Side-chain swaps in a minibinder against a Reyranella DUF3828 protein

How does a binder grip a surface made mostly of loops? That was the problem on this DUF3828 domain-containing protein from Reyranella, where the site mixed charged groups, exposed backbone and scattered hydrophobic side chains. Polar groups covered by a binder lose their water and generally need new partners. All structures and binding outcomes here came from computation, and none was measured.

Target sequence: MLIDRSAKVFTTAPARPSSLRRRALLATLCVALPLQAYAQTPSAEAFLRDLYAPYLTGANQGQNYWDLGRYFAPDLARLMNDEARDARRRNEVPRLDGDPFVDAQEWDVKNFTLSVKTDGSSATAVVTFDNYGKAKRITLDLVLTPAGWRINDIGAPSGSLRALYR

Starting 80-residue binder: MRPFRTLSDEERRELRRQFREFRRRLGDEAFAEIAAELRRDVAEKRALAKAIREAFPGASERELAKLRYRFNKLFWSEAA

Predicted starting complex, target first:
Amino acid sequence: MLIDRSAKVFTTAPARPSSLRRRALLATLCVALPLQAYAQTPSAEAFLRDLYAPYLTGANQGQNYWDLGRYFAPDLARLMNDEARDARRRNEVPRLDGDPFVDAQEWDVKNFTLSVKTDGSSATAVVTFDNYGKAKRITLDLVLTPAGWRINDIGAPSGSLRALYR
Amino acid sequence: MRPFRTLSDEERRELRRQFREFRRRLGDEAFAEIAAELRRDVAEKRALAKAIREAFPGASERELAKLRYRFNKLFWSEAA
């Protein structure tokens, strides 16, 4: 008889519920904050490696670059946001029609390289990769802001990101 | 693939109109669910892909791929 004791096993009081959540919240708050508040700002290279990491995980994986303050310097983010608002008033989509970090609408990144040179509160970077077998080269200008390093412009063979918003 | 490539003004208006109609037919609840999925799972865009295929039944696979990219970005732009 095979059974069904199984039914009793299904006491699956699956409702293991929120008690775990309560404990985790209290413990986490008490312990972690002081150390993180003391931590230094990530370097320009660390910022860019974190930005590009999702692009290396599979075809068409990447960032939502419309999370503007996460990636772009404040004045560039303002240009992008203002153009998107103006376009919406004109019943148009924004001008940017591709992922600026990989210079493409579709990608499968291979052979990724990153080189960063920092000079005080400014940095420049070169990113290279193959996209579906075609070599790509992207330059990035970065500035150090109160929130950390941010992209001030992106260059590609088709032009610069800032030039799109002039 | 042309980076920073902009559509013509007419194409930008048509895409916006298509997206607004798509959003209207989808409804606020489904829009919010898809937006939440897109924030949670960079690799998985199944709900958006399904909604687009249902809304554009005559579109080729190439057209559907372009719509998935463009609508994904419009979700982020409008949900922000």
């Amino acid at each position: 008889m095979l059974i069904d004791r199984s039914a009793k096993v299904f006491t699956t009081a699956p409702a293991r519920p929120s008690s775990l959540r309560r404990r985790a919240l209290l413990a986490t708050l008490c312990v972690a904050l002081p150390l993180q508040a003391y931590a230094q700002t990530p370097s320009a290279e660390a910022f860019l490696r974190d930005l590009y990491a999702p692009y290396l995980t599979g075809a068409n994986q990447g960032q939502n670059y419309w999370d503007l303050g996460r990636y772009f310097a404040p004045d560039l983010a303002r240009l992008m946001n203002d153009e998107a608002r103006d376009a919406r008033r004109r019943n148009e989509v924004p001008r940017l029609d591709g992922d600026p970090f990989v210079d493409a609408q579709e990608w499968d990144v291979k052979n990724f390289t990153l080189s960063v040179k920092t000079d005080g509160s400014s940095a420049t970077a070169v990113v290279t990769f193959d996209n579906y077998g075609k070599a790509k080269r992207i330059t990035l200008d970065l500035v150090l802001t109160p929130a950390g390093w941010r992209i001030n412009d992106i260059g590609a063979p088709s032009g610069s990101l800032r030039a799109l918003y002039r | 693939m042309r980076p920073f490539r902009t559509l013509s003004d007419e194409e930008r208006r048509e895409l916006r109109r298509q997206f607004r109609e798509f959003r209207r037919r989808l409804g606020d609840e489904a829009f919010a669910e898809i937006a939440a999925e897109l924030r949670r799972d960079v690799a998985e865009k199944r709900a958006l892909a399904k909604a687009i295929r249902e809304a554009f039944p005559g579109a080729s696979e190439r057209e559907l791929a372009k719509l998935r990219y463009r609508f994904n970005k419009l979700f982020w732009s409008e949900a922000a």

The starting binder met the site mainly through its N-terminal loop and its first and fourth helices. Each variant was made from, and compared with, the template, meaning the best design up to that point.

1. The short version for P3A: weaker predicted binding. Pro3, in the binder's N-terminal loop, had rested against target Asp103 and Ser158. The alanine variant could not be placed reliably, so the cause remained unclear.

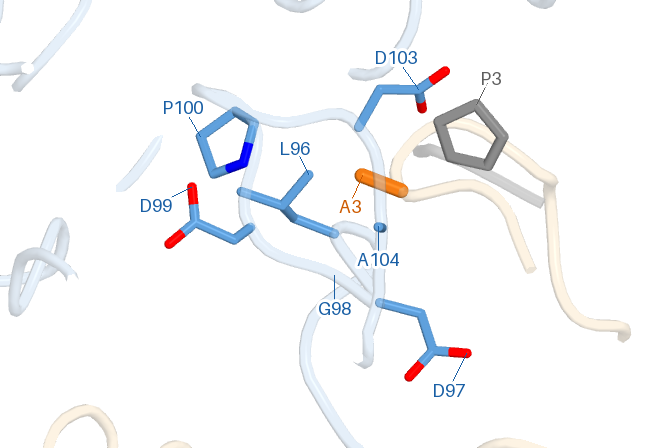
P3A near target Leu96 to Pro100, Asp103 and Ala104, with the old side chain gray, the new one orange and target residues blue. Dashes in these pictures mark polar contacts in a single prediction; only those that persist from model to model count as bonds in the text.

2. V42P/K66T on the target: a large predicted impairment, with no dependable pose. The binder's loop residue Val42 had only grazed target Gln61, and Lys66, in its fourth helix, had no steady partner. Proline may have distorted the loop, but the contacts explained little.

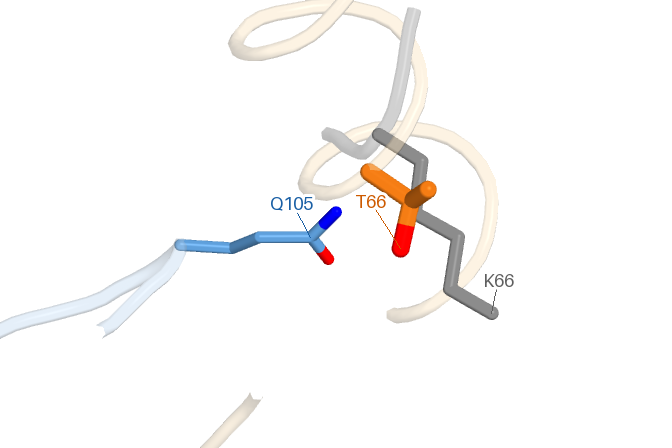
K66T beside target Gln105.

3. A43G/Y69F was predicted to bind more strongly and became the template. Binder position 43 skimmed target Gln61 before and after. In the fourth helix, Tyr69 had hydrogen-bonded to target Tyr65 and the Gly98 and Asp99 backbone. Phenylalanine gave up those bonds and lay against target Asp97, Gly98, Asp99, Gln105 and Trp107, while binder Leu7 gained a backbone bond to target Arg95. Neither swap could be credited alone.

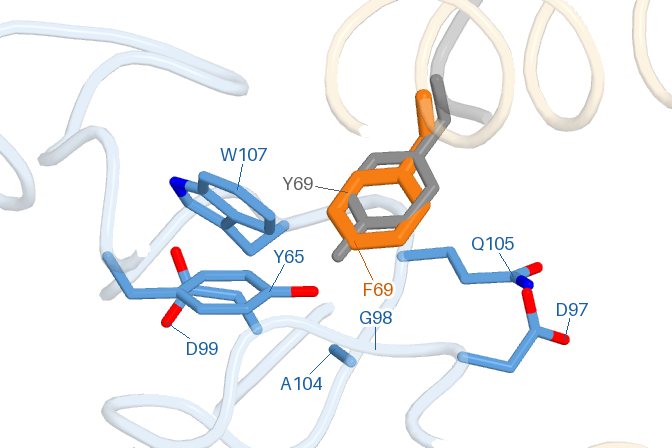
Y69F among target Tyr65, Asp97 to Asp99, Ala104, Gln105 and Trp107.

4. For E11Q/R70L/S77E, the short version was much weaker predicted binding, with no reliable placement. Binder Glu11 had lacked a steady contact, but Arg70 had formed a salt bridge with target Asp97, and Ser77 had touched target Trp66 and made a backbone hydrogen bond to Arg88. Losing the bridge and putting a charge beside tryptophan were both plausible costs.

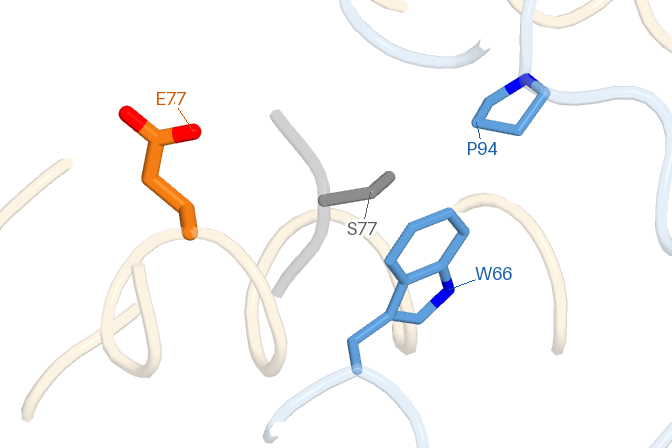
S77E laid onto the earlier design's pose, with target Trp66 and Pro94.

5. R70A/E78Y gave a large predicted impairment. Binder Ala70 could not reach target Asp97, and Tyr78 only brushed target Arg88, which Glu78 had lain against. The pose shifted and the N-terminal contacts rearranged. The missing salt bridge was again a suspect, though two charges had gone at once.

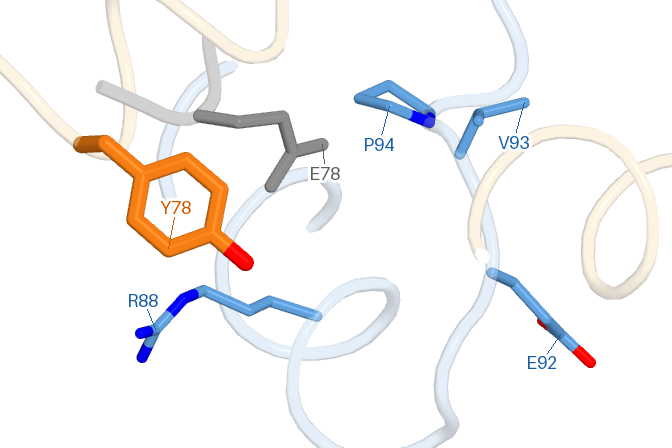
E78Y near target Arg88, Glu92, Val93 and Pro94.

6. T6V/F69Y was modelled to bind more weakly than the template. Binder Val6 kept threonine's contacts with target Arg95 and Leu164. Tyr69 regained hydrogen bonds to target Tyr65 and the Gly98 backbone but left Asp99, Gln105 and Trp107. That thinner packing, or losing threonine's hydroxyl in a polar setting, might have contributed.

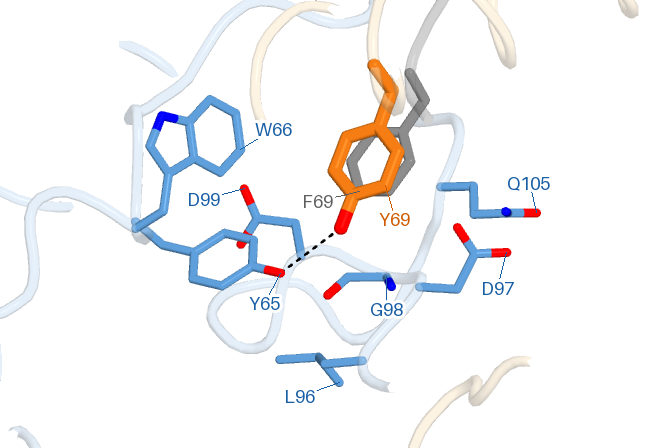
F69Y with target Tyr65, Trp66, Leu96 to Asp99 and Gln105.

7. In short, P3A on this template meant weaker predicted binding. Binder Pro3 had touched target Gly159. Alanine, which has the backbone NH that proline lacks, made backbone hydrogen bonds with target Asp97 and Asp103 and sat against Gly98. However, binder Arg5 lost its hold on target Asp97 and Gln105, so the loop seemed to have traded one grip for another.

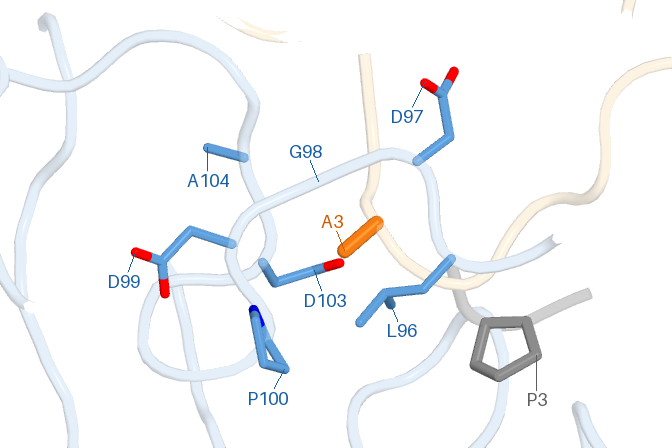
P3A with the old binder laid onto the new pose, near target Leu96 to Pro100, Asp103 and Ala104.

8. R70F on the target: a large predicted impairment, and no trustworthy pose. This swap stood alone, and phenylalanine could not replace the binder arginine's salt bridge to target Asp97. Together with the leucine and alanine variants, it suggested that this carboxylate needed a positive partner.

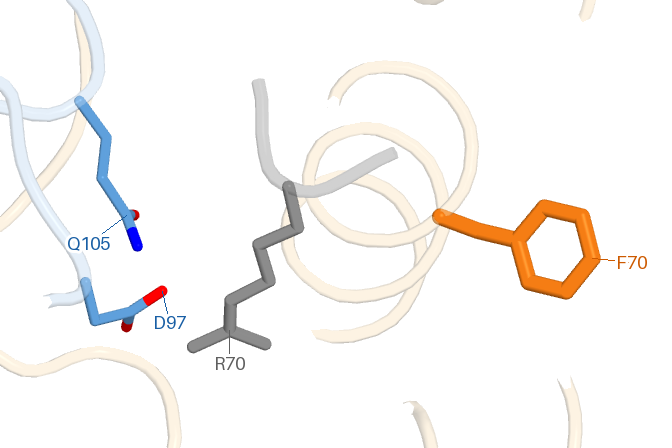
R70F laid onto the earlier design's pose, beside target Asp97 and Gln105.

9. L7P/D41I/F69Y was expected to bind far more weakly and could not be positioned with confidence. Binder Leu7 had touched target Asp97 and paired its backbone with Arg95, a pairing proline could disrupt. The binder's Asp41 had no steady contact, and its Phe69 had covered target Asp97 to Asp99. The three effects could not be separated.

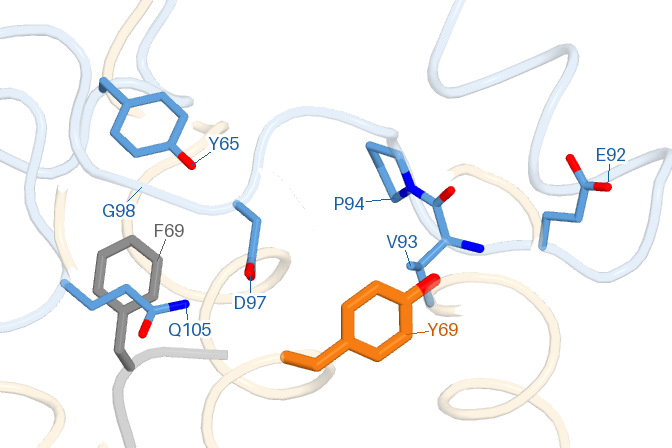
F69Y laid onto the earlier design's pose, with target Tyr65, Glu92 to Pro94, Asp97, Gly98 and Gln105.

10. The short version for F69Y/L74E: much weaker predicted binding, without a credible pose. Besides adding a hydroxyl to the ring at binder position 69, this put a carboxylate where Leu74 had met target Val93. A charge facing valine, on an already acidic loop, looked the likelier problem.

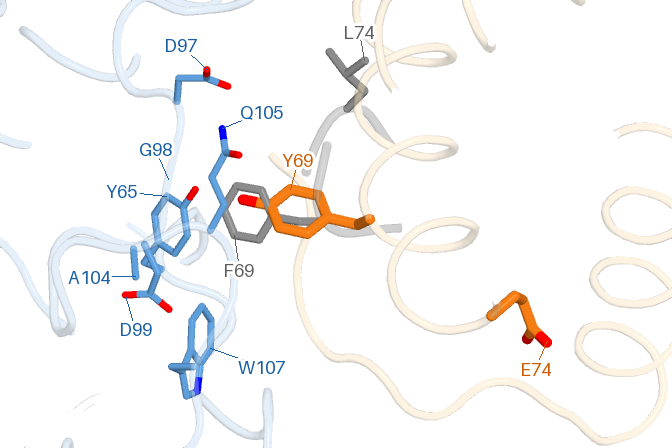
F69Y/L74E, with target Tyr65, Asp97 to Asp99, Ala104, Gln105 and Trp107.

11. P3A/K66T/S77L brought a predicted improvement and became the template. Binder Ala3 exchanged target Gly159 for Gly98 and Asp103, and position 66 stayed at the fringe near target Gln105. Leu77 lost serine's backbone bond to target Arg88 but lay against both Trp66 and Pro94. Leucine suited those rings, and the other swaps had earlier appeared only in poorer variants, so it was a plausible but unisolated source of the gain.

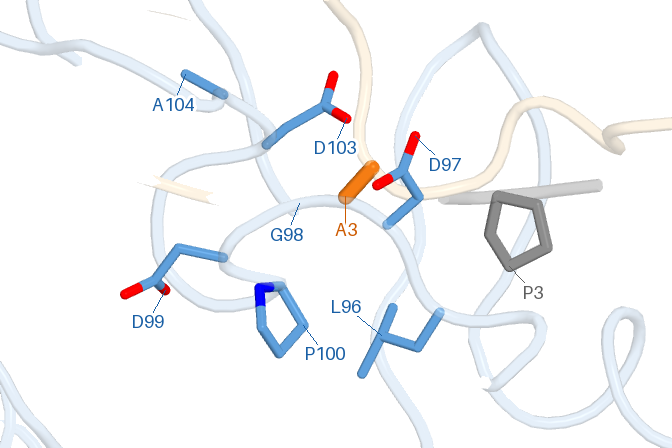
P3A with the old binder laid onto the new pose, alongside target Leu96 to Pro100, Asp103 and Ala104.

12. R12E/L15M was computed to bind more weakly. In the binder's first helix, Arg12 had formed salt bridges with target Glu83 and Glu92 and hydrogen bonds with the Val93 backbone, while Leu15 leaned on Val93. Both replacements made only glancing contact, the pose moved, and binder Arg13 lost its own bridge to target Glu92. Charge repulsion probably contributed.

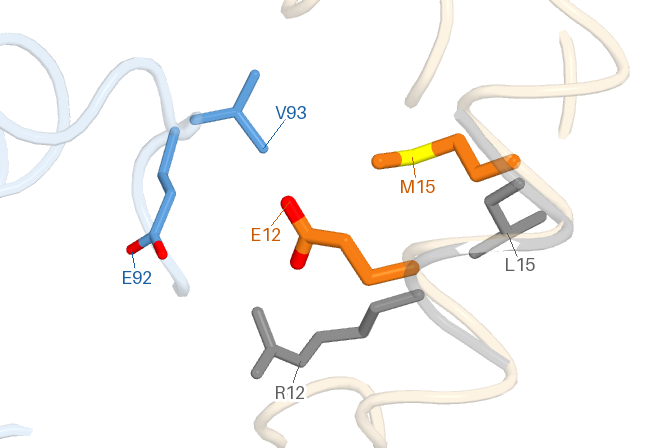
R12E/L15M with the old binder laid onto the new pose, beside target Glu92 and Val93.

13. For F4Y, the short version was weaker predicted binding. Binder Phe4 had nestled among target Leu96, Pro100, Ile154, Ala156, Gly159, Ser160 and Leu161. Tyrosine lost Ile154 and Gly159 and made no hydrogen bond, suggesting that this largely nonpolar pocket accommodated a hydroxyl poorly.

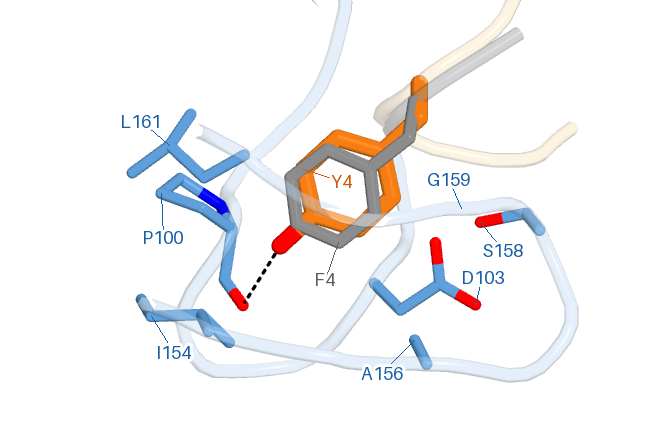
F4Y among target Pro100, Asp103, Ile154, Ala156, Ser158, Gly159 and Leu161.

14. F69Y on the target: a predicted wash, so phenylalanine stayed. Binder Tyr69 hydrogen-bonded to target Tyr65 and the Gly98 backbone but gave up packing with Tyr65, Asp99 and Trp107. The exchange apparently balanced, which cautioned against attributing earlier gains or losses to this hydroxyl alone.

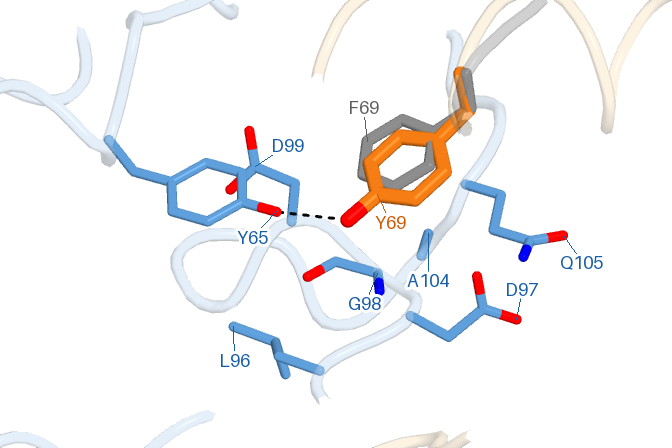
F69Y amid target Tyr65, Leu96 to Asp99, Ala104 and Gln105.

15. R2V/L74V was predicted to bind far more weakly. Binder Val2 still touched target Asp103 and added Ser158, and Val74 still met target Val93. Yet the pose shifted, with binder Phe69 leaving target Trp107 and Lys73 leaving Trp66. A lost positive charge or a shorter, less helix-friendly residue at 74 could have mattered, but the contacts did not explain so large a drop.

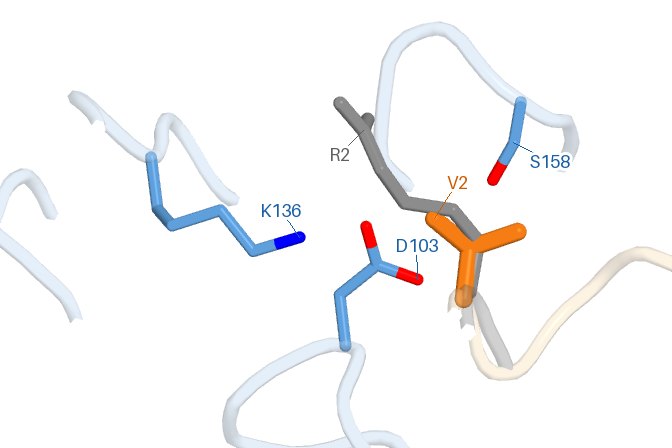
R2V near target Asp103, Lys136 and Ser158.

16. The short version for K73Q: stronger predicted binding, and a new template. Lys73, in the binder's fourth helix, had simply rested on target Tyr65 and Trp66. Glutamine kept that packing and hydrogen-bonded to both residues and to the Leu96 backbone. A neutral amide, able to donate and accept bonds, apparently suited this spot better than a charge.

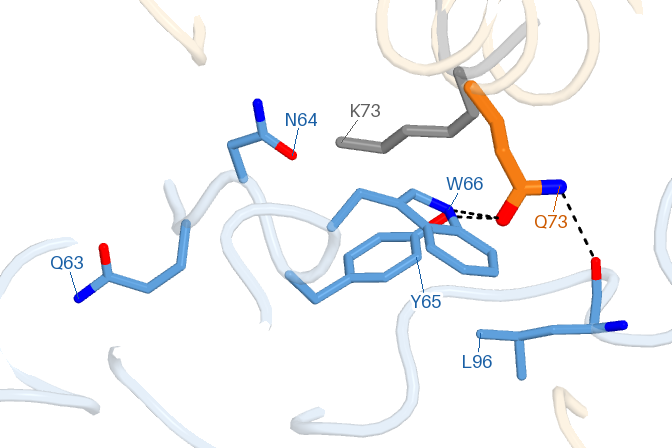
K73Q with target Gln63 to Trp66 and Leu96.

That last template was the best design overall, carrying P3A/A43G/K66T/Y69F/K73Q/S77L. It was predicted to bind far better than the start, with a confidently modelled interface.

Final sequence: MRAFRTLSDEERRELRRQFREFRRRLGDEAFAEIAAELRRDVGEKRALAKAIREAFPGASERELATLRFRFNQLFWLEAA

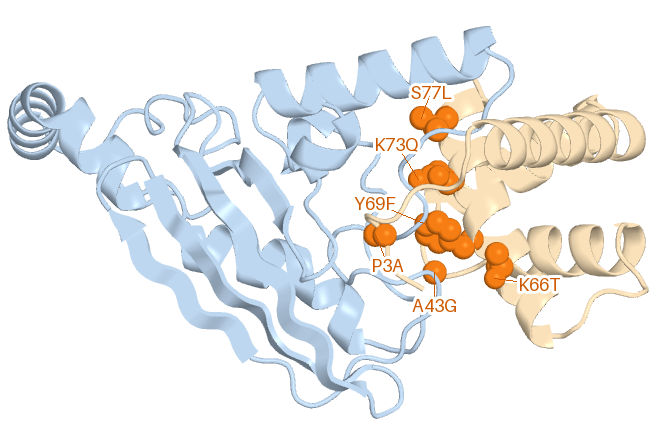
The whole final complex, with the target pale blue, the binder pale orange and side chains that differ from the start as orange spheres.

So what did this target want? On the clearest evidence, from single swaps, the predictions favored three binder features: phenylalanine at 4 in the pocket around target Leu96, Pro100 and Ile154; arginine at 70 facing target Asp97; and glutamine at 73 bonding to target Tyr65, Trp66 and Leu96. Either phenylalanine or tyrosine served at 69, over target Gly98.

Combined swaps gave softer support for binder arginine at 12 against target Glu92, leucine at 74 against target Val93, and leucine at 77 against target Trp66 and Pro94. The predictions argued against a hydroxyl on the ring at binder position 4 and against uncharged residues at 70. More tentatively, they disfavored acids at 12, 74 or 77 and proline at 7 or 42.